A nanobody against a Rhizobium DUF1284 protein, one mutation at a time

The target is a DUF1284 domain-containing protein from Rhizobium, and its sequence is: MVPVRLRGHHFLCVLTYRGYGYTEPFVENMTRLVGEIEAGRPVILCKGPDDICGGFTQHCRTVSDHDCGQPHTREMDQTAVEAINALVPVQSGEPFVMDAAMIAALRSGFADNSIRKACLRCSWSDFCTQIAREEYADVKLFET

The binder is a nanobody (VHH) of 112 residues, and the starting sequence is: EVQLVESGGGLVQAGGSLRLSCVASGIIEKYHMLAWYRQPPGNERDWVATIAGSNTLYADSVKGRFTVSRDNAKNTLYLQMNSLEPEDTATYYCWDYYRNIWGQGTLVTVSS

A model of the two together, with the target as the first chain:
């Protein structure tokens, strides 16, 4: 089974994902990938644009200033990996399954801000903080 | 270049209501993420509410009193503010998460 390629900061973004994004194709792709992760499809850490970024079309560029290849985005990835490395085996270079227990551990660290240094650089930070305060209501990954 | 323009601010007595509008000069699609922030006099800009697709989220201080909504056909974001309190006095800004742009703000003054 081909693993889902996830860049560092997307390991945090999937924790609060509630079916939002730049365009409908982007949301469809991310929702599909998150559902596959929940169903046991392995993930593998990648550098630079990942499978979630694969939903970022030219239309997304017309509605945003985002570019998945930007240097600051790669810096966010490195910061995120450093923060989550004790909780998930991202440094092994091998695919792994993100099961419910692993996601719960990440969500606990997300809620107390212990793993969110990368989010300081994200304009979405307040939105994601409130989702965690609502105890991850209506998220698409291991819905509560 | 897309611009955001807020309107609807003014002077209102405590307990009153106001509806703010934020008109974008560019297209706002169904999943576009937009927010309201406010800056009380002499203070930092505080998050108020966000709308992203069908998702709406509110700061605890406004939950139950404020409602964010949008009309994508008009590229407009709304903030319905009810049961206003003097602490709600601020300049209100709309924010486009994807374009990283702010509006110019609209002043809301709530008198006791």
């Amino acid at each position: 089974m081909v693993p889902v390629r996830l860049r560092g900061h997307h390991f945090l973004c999937v924790l609060t994902y509630r079916g939002y994004g730049y365009t409908e194709p982007f949301v469809e792709n991310m929702t599909r990938l998150v559902g596959e992760i929940e169903a046991g499809r392995p993930v593998i850490l990648c550098k630079g644009p990942d499978d979630i970024c694969g939903g970022f079309t030219q239309h997304c560029r017309t509605v945003s200033d985002h570019d998945c290849g930007q240097p600051h985005t790669r810096e966010m990835d490195q910061t995120a990996v450093e923060a989550i490395n004790a909780l998930v085996p991202v440094q092994s270079g091998e695919p792994f399954v993100m099961d419910a227990a692993m996601i719960a551990a990440l969500r606990s660290g997300f809620a107390d801000n212990s793993i969110r240094k990368a989010c300081l650089r994200c304009s979405w930070s307040d939105f994601c903080t409130q989702i965690a305060r609502e105890e991850y209501a209506d998220v698409k990954l291991f819905e509560t | 270049e897309v611009q955001l323009v807020e309107s609807g601010g003014g002077l209102v007595q405590a307990g009153g209501s106001l509806r703010l509008s934020c008109v974008a000069s560019g297209i706002i699609e169904k999943y576009h993420m937009l927010a309201w922030y406010r800056q009380p006099p002499g203070n930092e800009r505080d998050w108020v509410a966000t709308i992203a697709g069908s998702n709406t989220l509110y700061a605890d201080s406004v939950k139950g009193r404020f409602t964010v909504s949008r009309d994508n056909a008009k590229n407009t974001l709304y903030l319905q503010m009810n049961s206003l309190e003097p602490e709600d006095t601020a300049t209100y800004y709309c924010w486009d998460y994807y374009r990283n742009i702010w509006g110019q703000g609209t002043l809301v003054t709530v008198s006791s």

Residues are numbered sequentially along each chain, so the nanobody numbers do not follow an antibody scheme. The structures and the binding outcomes below are all computed; nobody has measured them.

The site on the target combines a loop, R18 to T23, with helical residues E24 and V27, a second patch around H59, V63, S64 and D65, and a third stretch from S123 to E134. That last stretch offers W124, F127 and I131 as greasy surface, with D126, Q130 and E134 as polar partners. In the starting model, binder CDR1 residues Y31 and M33 and CDR2 residues T50, A52 and L57 supply much of the packing. N55 hydrogen-bonds to R18, K63 forms a salt bridge with E134, and the CDR3 residues W95, Y97 and Y98 cover the ground between S123, W124 and the G21-Y22 loop. Each step below tests one mutation on the best design so far.

The first step is Y58P, in CDR2. Of the two, the best design so far and the Y58P variant, the better predicted binder is the best design so far, which stays. Y58 matters here through its backbone, which hydrogen-bonds to the target's Q130. With P58 the model no longer places the residue reliably. Proline stiffens the chain and lacks the usual backbone N-H, so it probably disturbs this contact.

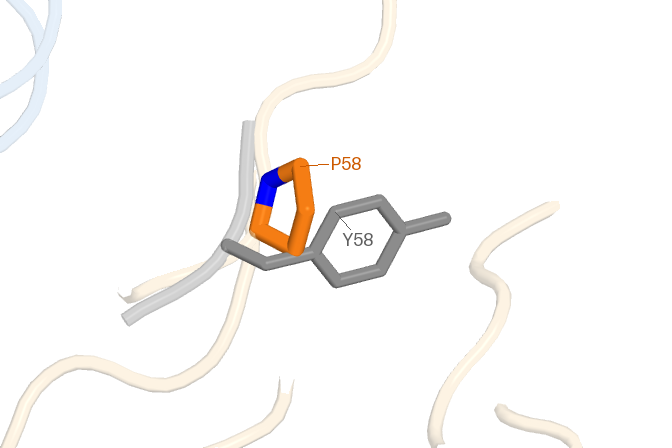
Close-up of Y58P, with the old side chain in gray and the new one in orange; target residues would be blue, but none is close enough to be drawn. The close-ups each come from a single predicted structure, whose polar contacts are dashed; the text goes by what most predictions agree on, which may be fewer bonds.

Next comes Y31E, in CDR1. Binding to the target is predicted to regress from the best design so far, so Y31 is kept. The tyrosine lies against T23, E24 and V27 of the target. The position of E31 cannot be modelled with confidence. A likely reason is that glutamate gives up the aromatic ring and puts a negative charge near E24, which is also negative.

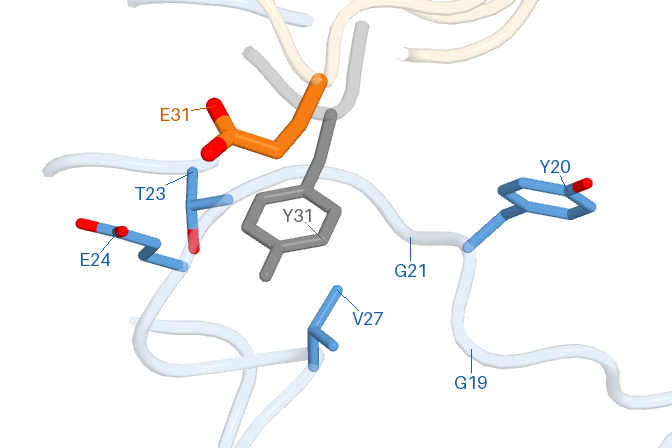
Close-up of Y31E, with target residues G19, Y20, G21, T23, E24 and V27.

The third step is Y98K, in CDR3. The variant is expected to be less able to bind the target, and the best design so far is unchanged. Y98 packs on G21, Y22, S64 and W124, its side chain hydrogen-bonds to the backbone of G21 and Y22, and its own backbone pairs with that of D65. For K98 there is no dependable placement. Lysine has no ring to rest on these residues, which may be why it does poorly.

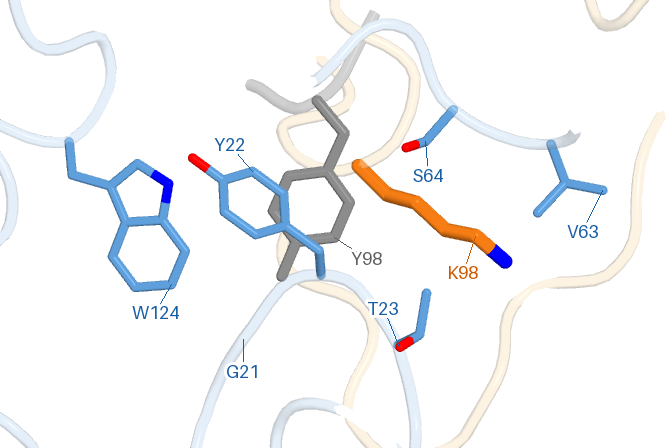
Close-up of Y98K, with target residues G21, Y22, T23, V63, S64 and W124.

Step four is L57T, in CDR2. Between the best design so far and the L57T variant, the better computed binder is again the best design so far. L57 packs on F127, Q130 and I131 of the target. The model is unsure where T57 goes. Threonine is smaller and more polar than leucine, so it probably covers this greasy patch less well.

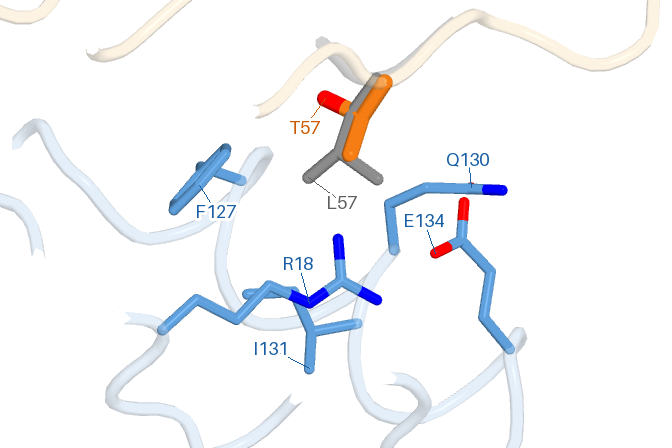
Close-up of L57T, with target residues R18, F127, Q130, I131 and E134.

Then M33F, in CDR1. The prediction is a regression from the best design so far, and M33 remains. The methionine packs on W124 and F127. One might expect another aromatic ring to be welcome there, yet F33 has no reliable modelled position. Phenylalanine is bulkier and more rigid than methionine, and the space may not suit it.

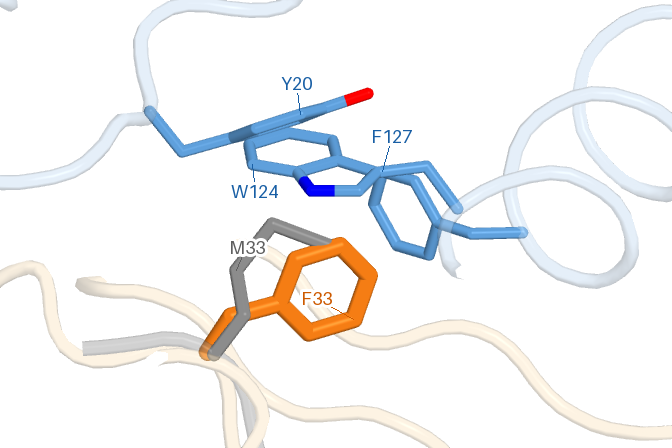
Close-up of M33F, with target residues Y20, W124 and F127.

Step six returns to CDR1 with Y31F. This variant is thought to be about as able to bind the target as the best design so far, so the design is not replaced. F31 packs on the same T23, E24 and V27 as the tyrosine did. Elsewhere, N55 loses its hydrogen bond to the R18 side chain. The hydroxyl of Y31 made no listed contact, so it seems that the ring does the work.

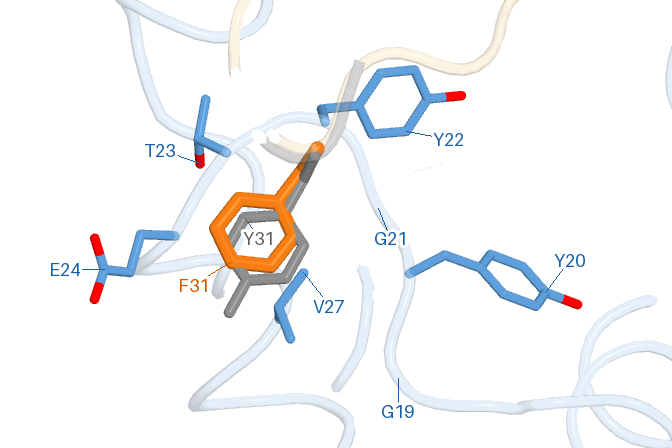
Close-up of Y31F, with target residues G19, Y20, G21, Y22, T23, E24 and V27.

N55H, in CDR2, is step seven. Of this variant and the best design so far, the latter is the better predicted binder, and N55 stays. The asparagine hydrogen-bonds to both the backbone and the side chain of the target's R18. H55 cannot be placed with any certainty. Histidine swaps a compact amide for a larger ring, which probably cannot keep both bonds.

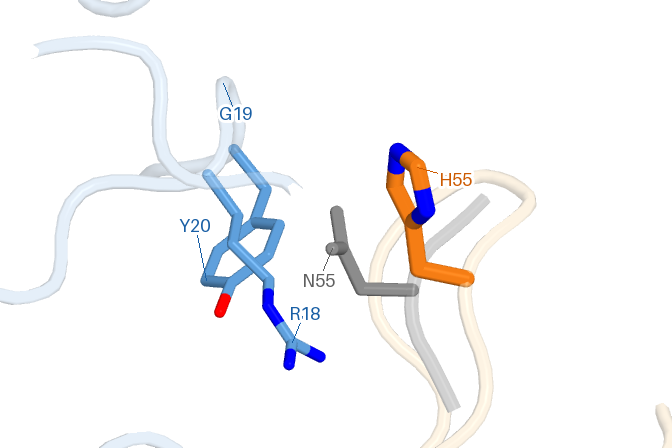
Close-up of N55H, with target residues R18, G19 and Y20.

Step eight is Y31R, a third mutation at this CDR1 position. It is predicted to be a large regression from the best design so far, which is kept. The packing of Y31 on T23, E24 and V27 is replaced by a side chain whose position is not credible in the model. Arginine could in principle attract E24, so charge matching does not appear to make up for the lost aromatic ring.

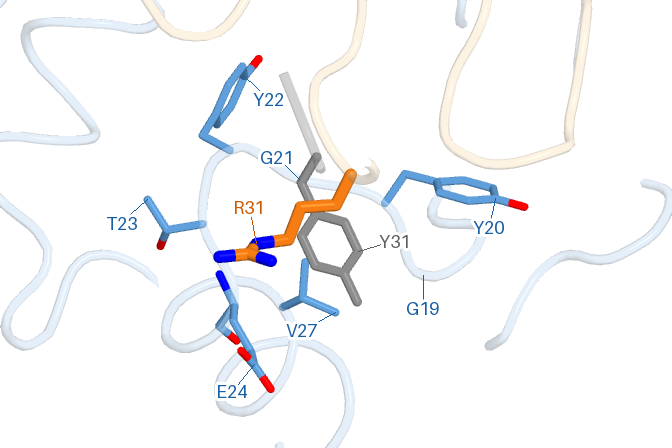
Close-up of Y31R, with target residues G19, Y20, G21, Y22, T23, E24 and V27.

Step nine is Y98F, in CDR3. The variant is expected to be better able to bind the target, and it becomes the best design so far. F98 gives up the side-chain hydrogen bonds to the backbone of G21 and Y22, but keeps the packing on G21, Y22, S64 and W124 and the backbone pairing with D65. It also reaches V63, while R99 loses its packing there, and D60 gains a hydrogen bond to Q130. The less polar ring may simply fit this surface more comfortably.

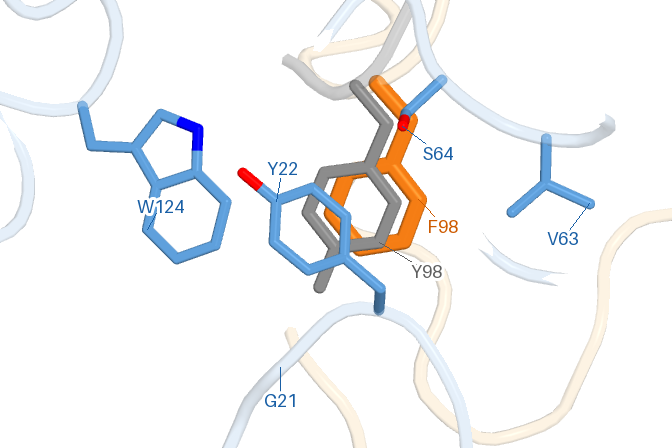
Close-up of Y98F, with target residues G21, Y22, V63, S64 and W124.

Next door in CDR3 is R99Y. Of the two, the best design so far and the R99Y variant, the better computed binder is, by a wide margin, the best design so far. R99 has only marginal contact with V63, and Y99 has no settled position in the model. So little contact was there to lose that the contacts do not explain the size of the drop.

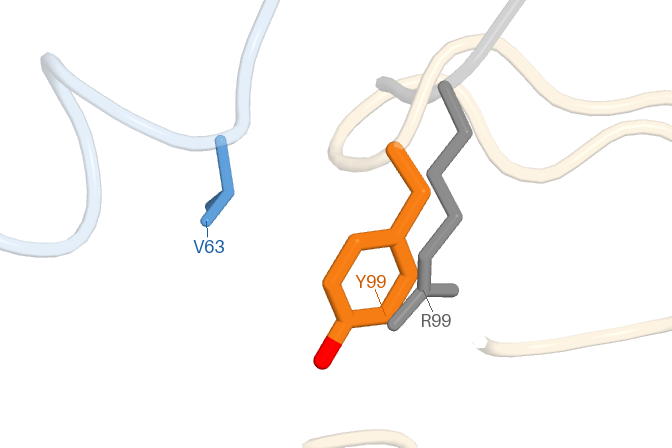
Close-up of R99Y, with target residue V63.

R99E follows at the same position. The prediction is a regression from the best design so far, so R99 stays. E99 has only slight contact with H59 and V63. Around it, M33 gains packing on Y20 and G21 and A52 gains Y20, but E29 loses its hydrogen bond to H59, A52 loses F127 and Y97 loses S123. Both replacements at 99 remove a positive charge, which may matter, though the evidence is thin.

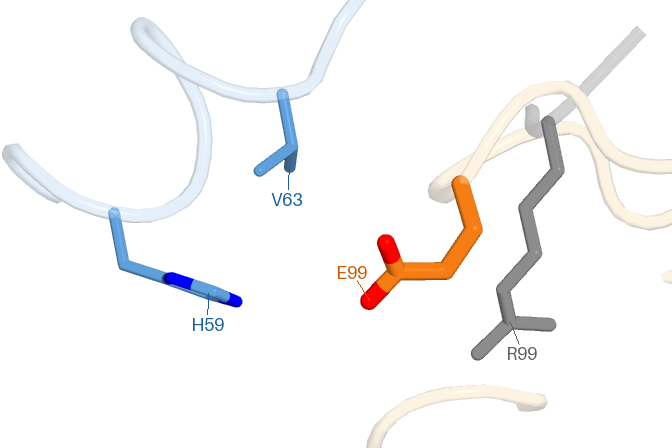
Close-up of R99E, with target residues H59 and V63.

Step twelve is Y97N, in CDR3. This variant is thought to be about as able to bind the target as the best design so far, which is retained. Y97 packs on S123 and W124. N97 instead hydrogen-bonds to S123, through both its backbone and its side chain. W95 gains packing on S123, and A52 loses F127. Polar bonds seem to make up for the lost ring.

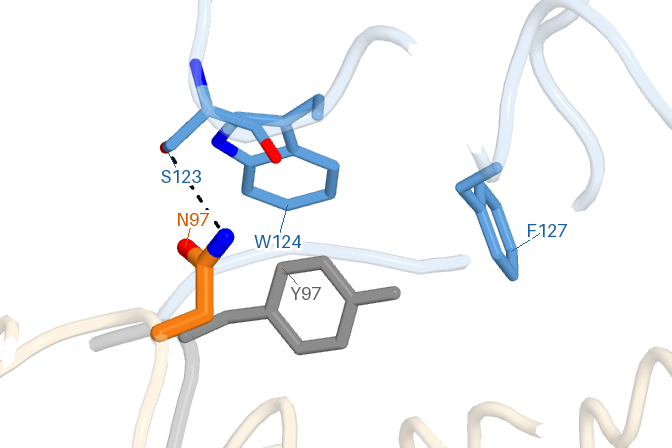
Close-up of Y97N, with target residues S123, W124 and F127.

N100K, also in CDR3, is step thirteen. Of this variant and the best design so far, the better predicted binder is the N100K variant, and it is carried forward. N100 has hardly any contact with D65. K100 packs on D65 and forms a salt bridge with it, a natural match between a positive side chain and a negative one.

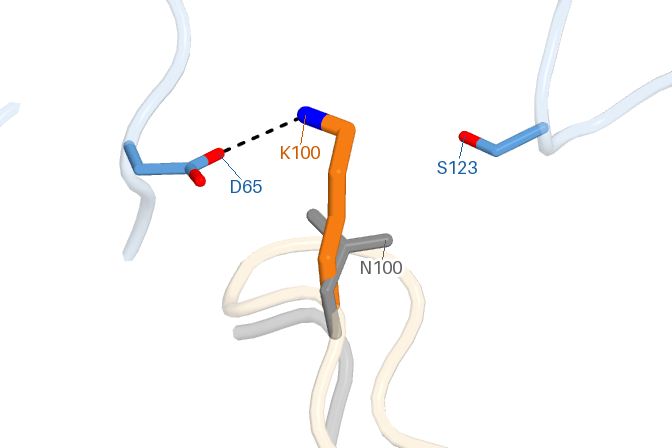
Close-up of N100K, with target residues D65 and S123.

Step fourteen is F98M. It is predicted to be a regression from the best design so far, and F98 is kept. M98 still packs on G21, Y22, S64 and W124 and still pairs with the backbone of D65, but it loses V63. Methionine is greasy but not aromatic, so it may be a weaker partner here.

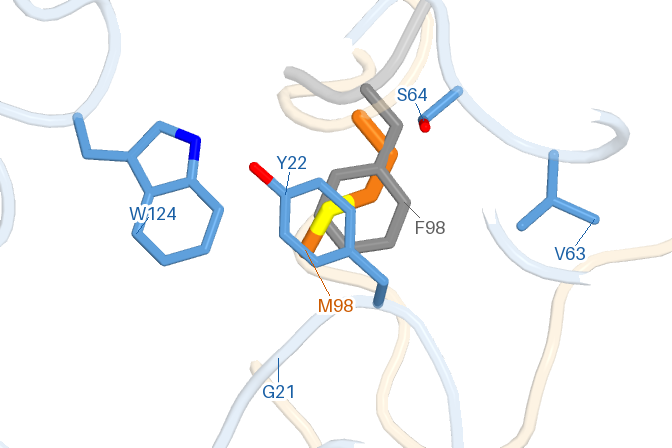
Close-up of F98M, with target residues G21, Y22, V63, S64 and W124.

The same position is then tested with F98N. The variant is expected to be far better able to bind the target, and it becomes the best design so far. N98 packs only on Y22 and S64, but its side chain hydrogen-bonds to the backbone of Y22 and V63, its backbone bonds to S64, and the pairing with D65 remains. M33 gains G21 and Y22, and W47 gains F127, while E29 loses its packing on H59, H32 loses V63 and A52 loses F127. A small amide seems well suited to exposed loop backbone.

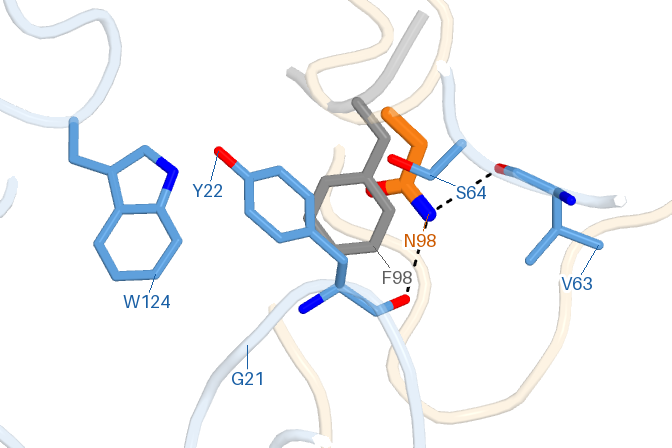
Close-up of F98N, with target residues G21, Y22, V63, S64 and W124.

Step sixteen is Y97H. Of the two, the best design so far and the Y97H variant, the better predicted binder is, by a wide margin, the best design so far. Y97 now packs on S123, W124 and F127. H97 hydrogen-bonds to S123 and W124 and packs on both, but loses F127. M33 also loses G21 and Y22, and W47 loses F127. The lost packing may contribute, but the new bonds make so large a drop hard to explain.

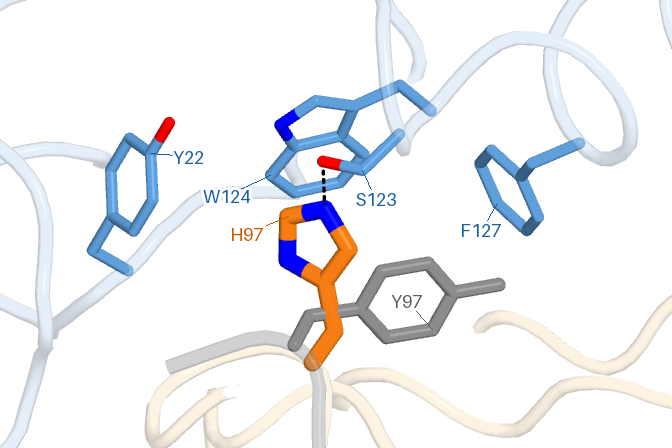
Close-up of Y97H, with target residues Y22, S123, W124 and F127.

The best design overall is the starting nanobody with Y98N + N100K, predicted to bind far better than the start: EVQLVESGGGLVQAGGSLRLSCVASGIIEKYHMLAWYRQPPGNERDWVATIAGSNTLYADSVKGRFTVSRDNAKNTLYLQMNSLEPEDTATYYCWDYNRKIWGQGTLVTVSS

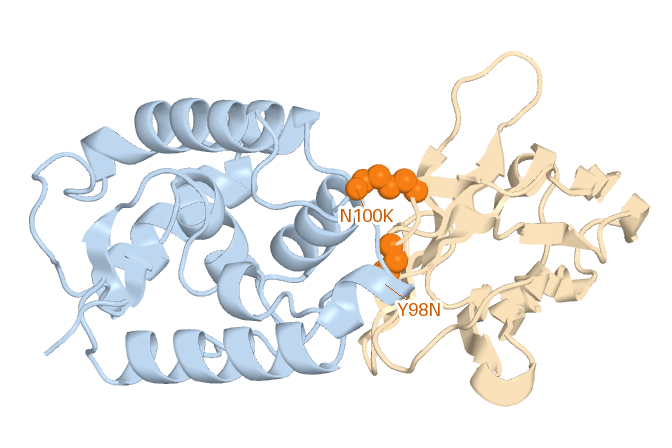
The whole final complex, with the target in pale blue, the binder in pale orange, and the side chains that differ from the start as orange spheres.

What does this target want from a binder? The predictions favor a compact amide at 98, where the side chain can bond to the loop backbone at Y22 and V63. Phenylalanine is the next best choice there, ahead of tyrosine, while lysine and methionine each fall behind the residue they replaced. At 31 they favor an uncharged aromatic ring against T23, E24 and V27; tyrosine and phenylalanine come out level, and either sign of charge does harm.

Around W124, F127 and I131, keep M33 and L57: the bulkier ring at 33 and the smaller polar residue at 57 are both predicted to weaken binding. Keep N55 for R18, and avoid proline at 58, where the backbone meets Q130. At 97, tyrosine is the safe choice; asparagine matched it in an earlier background, but histidine did badly in the later one.

A lysine at 100 is favored near the acidic D65, although its salt bridge is not among the main contacts of the final model, so its lasting role is less certain. R99 is best left alone, even though its contacts do not show why.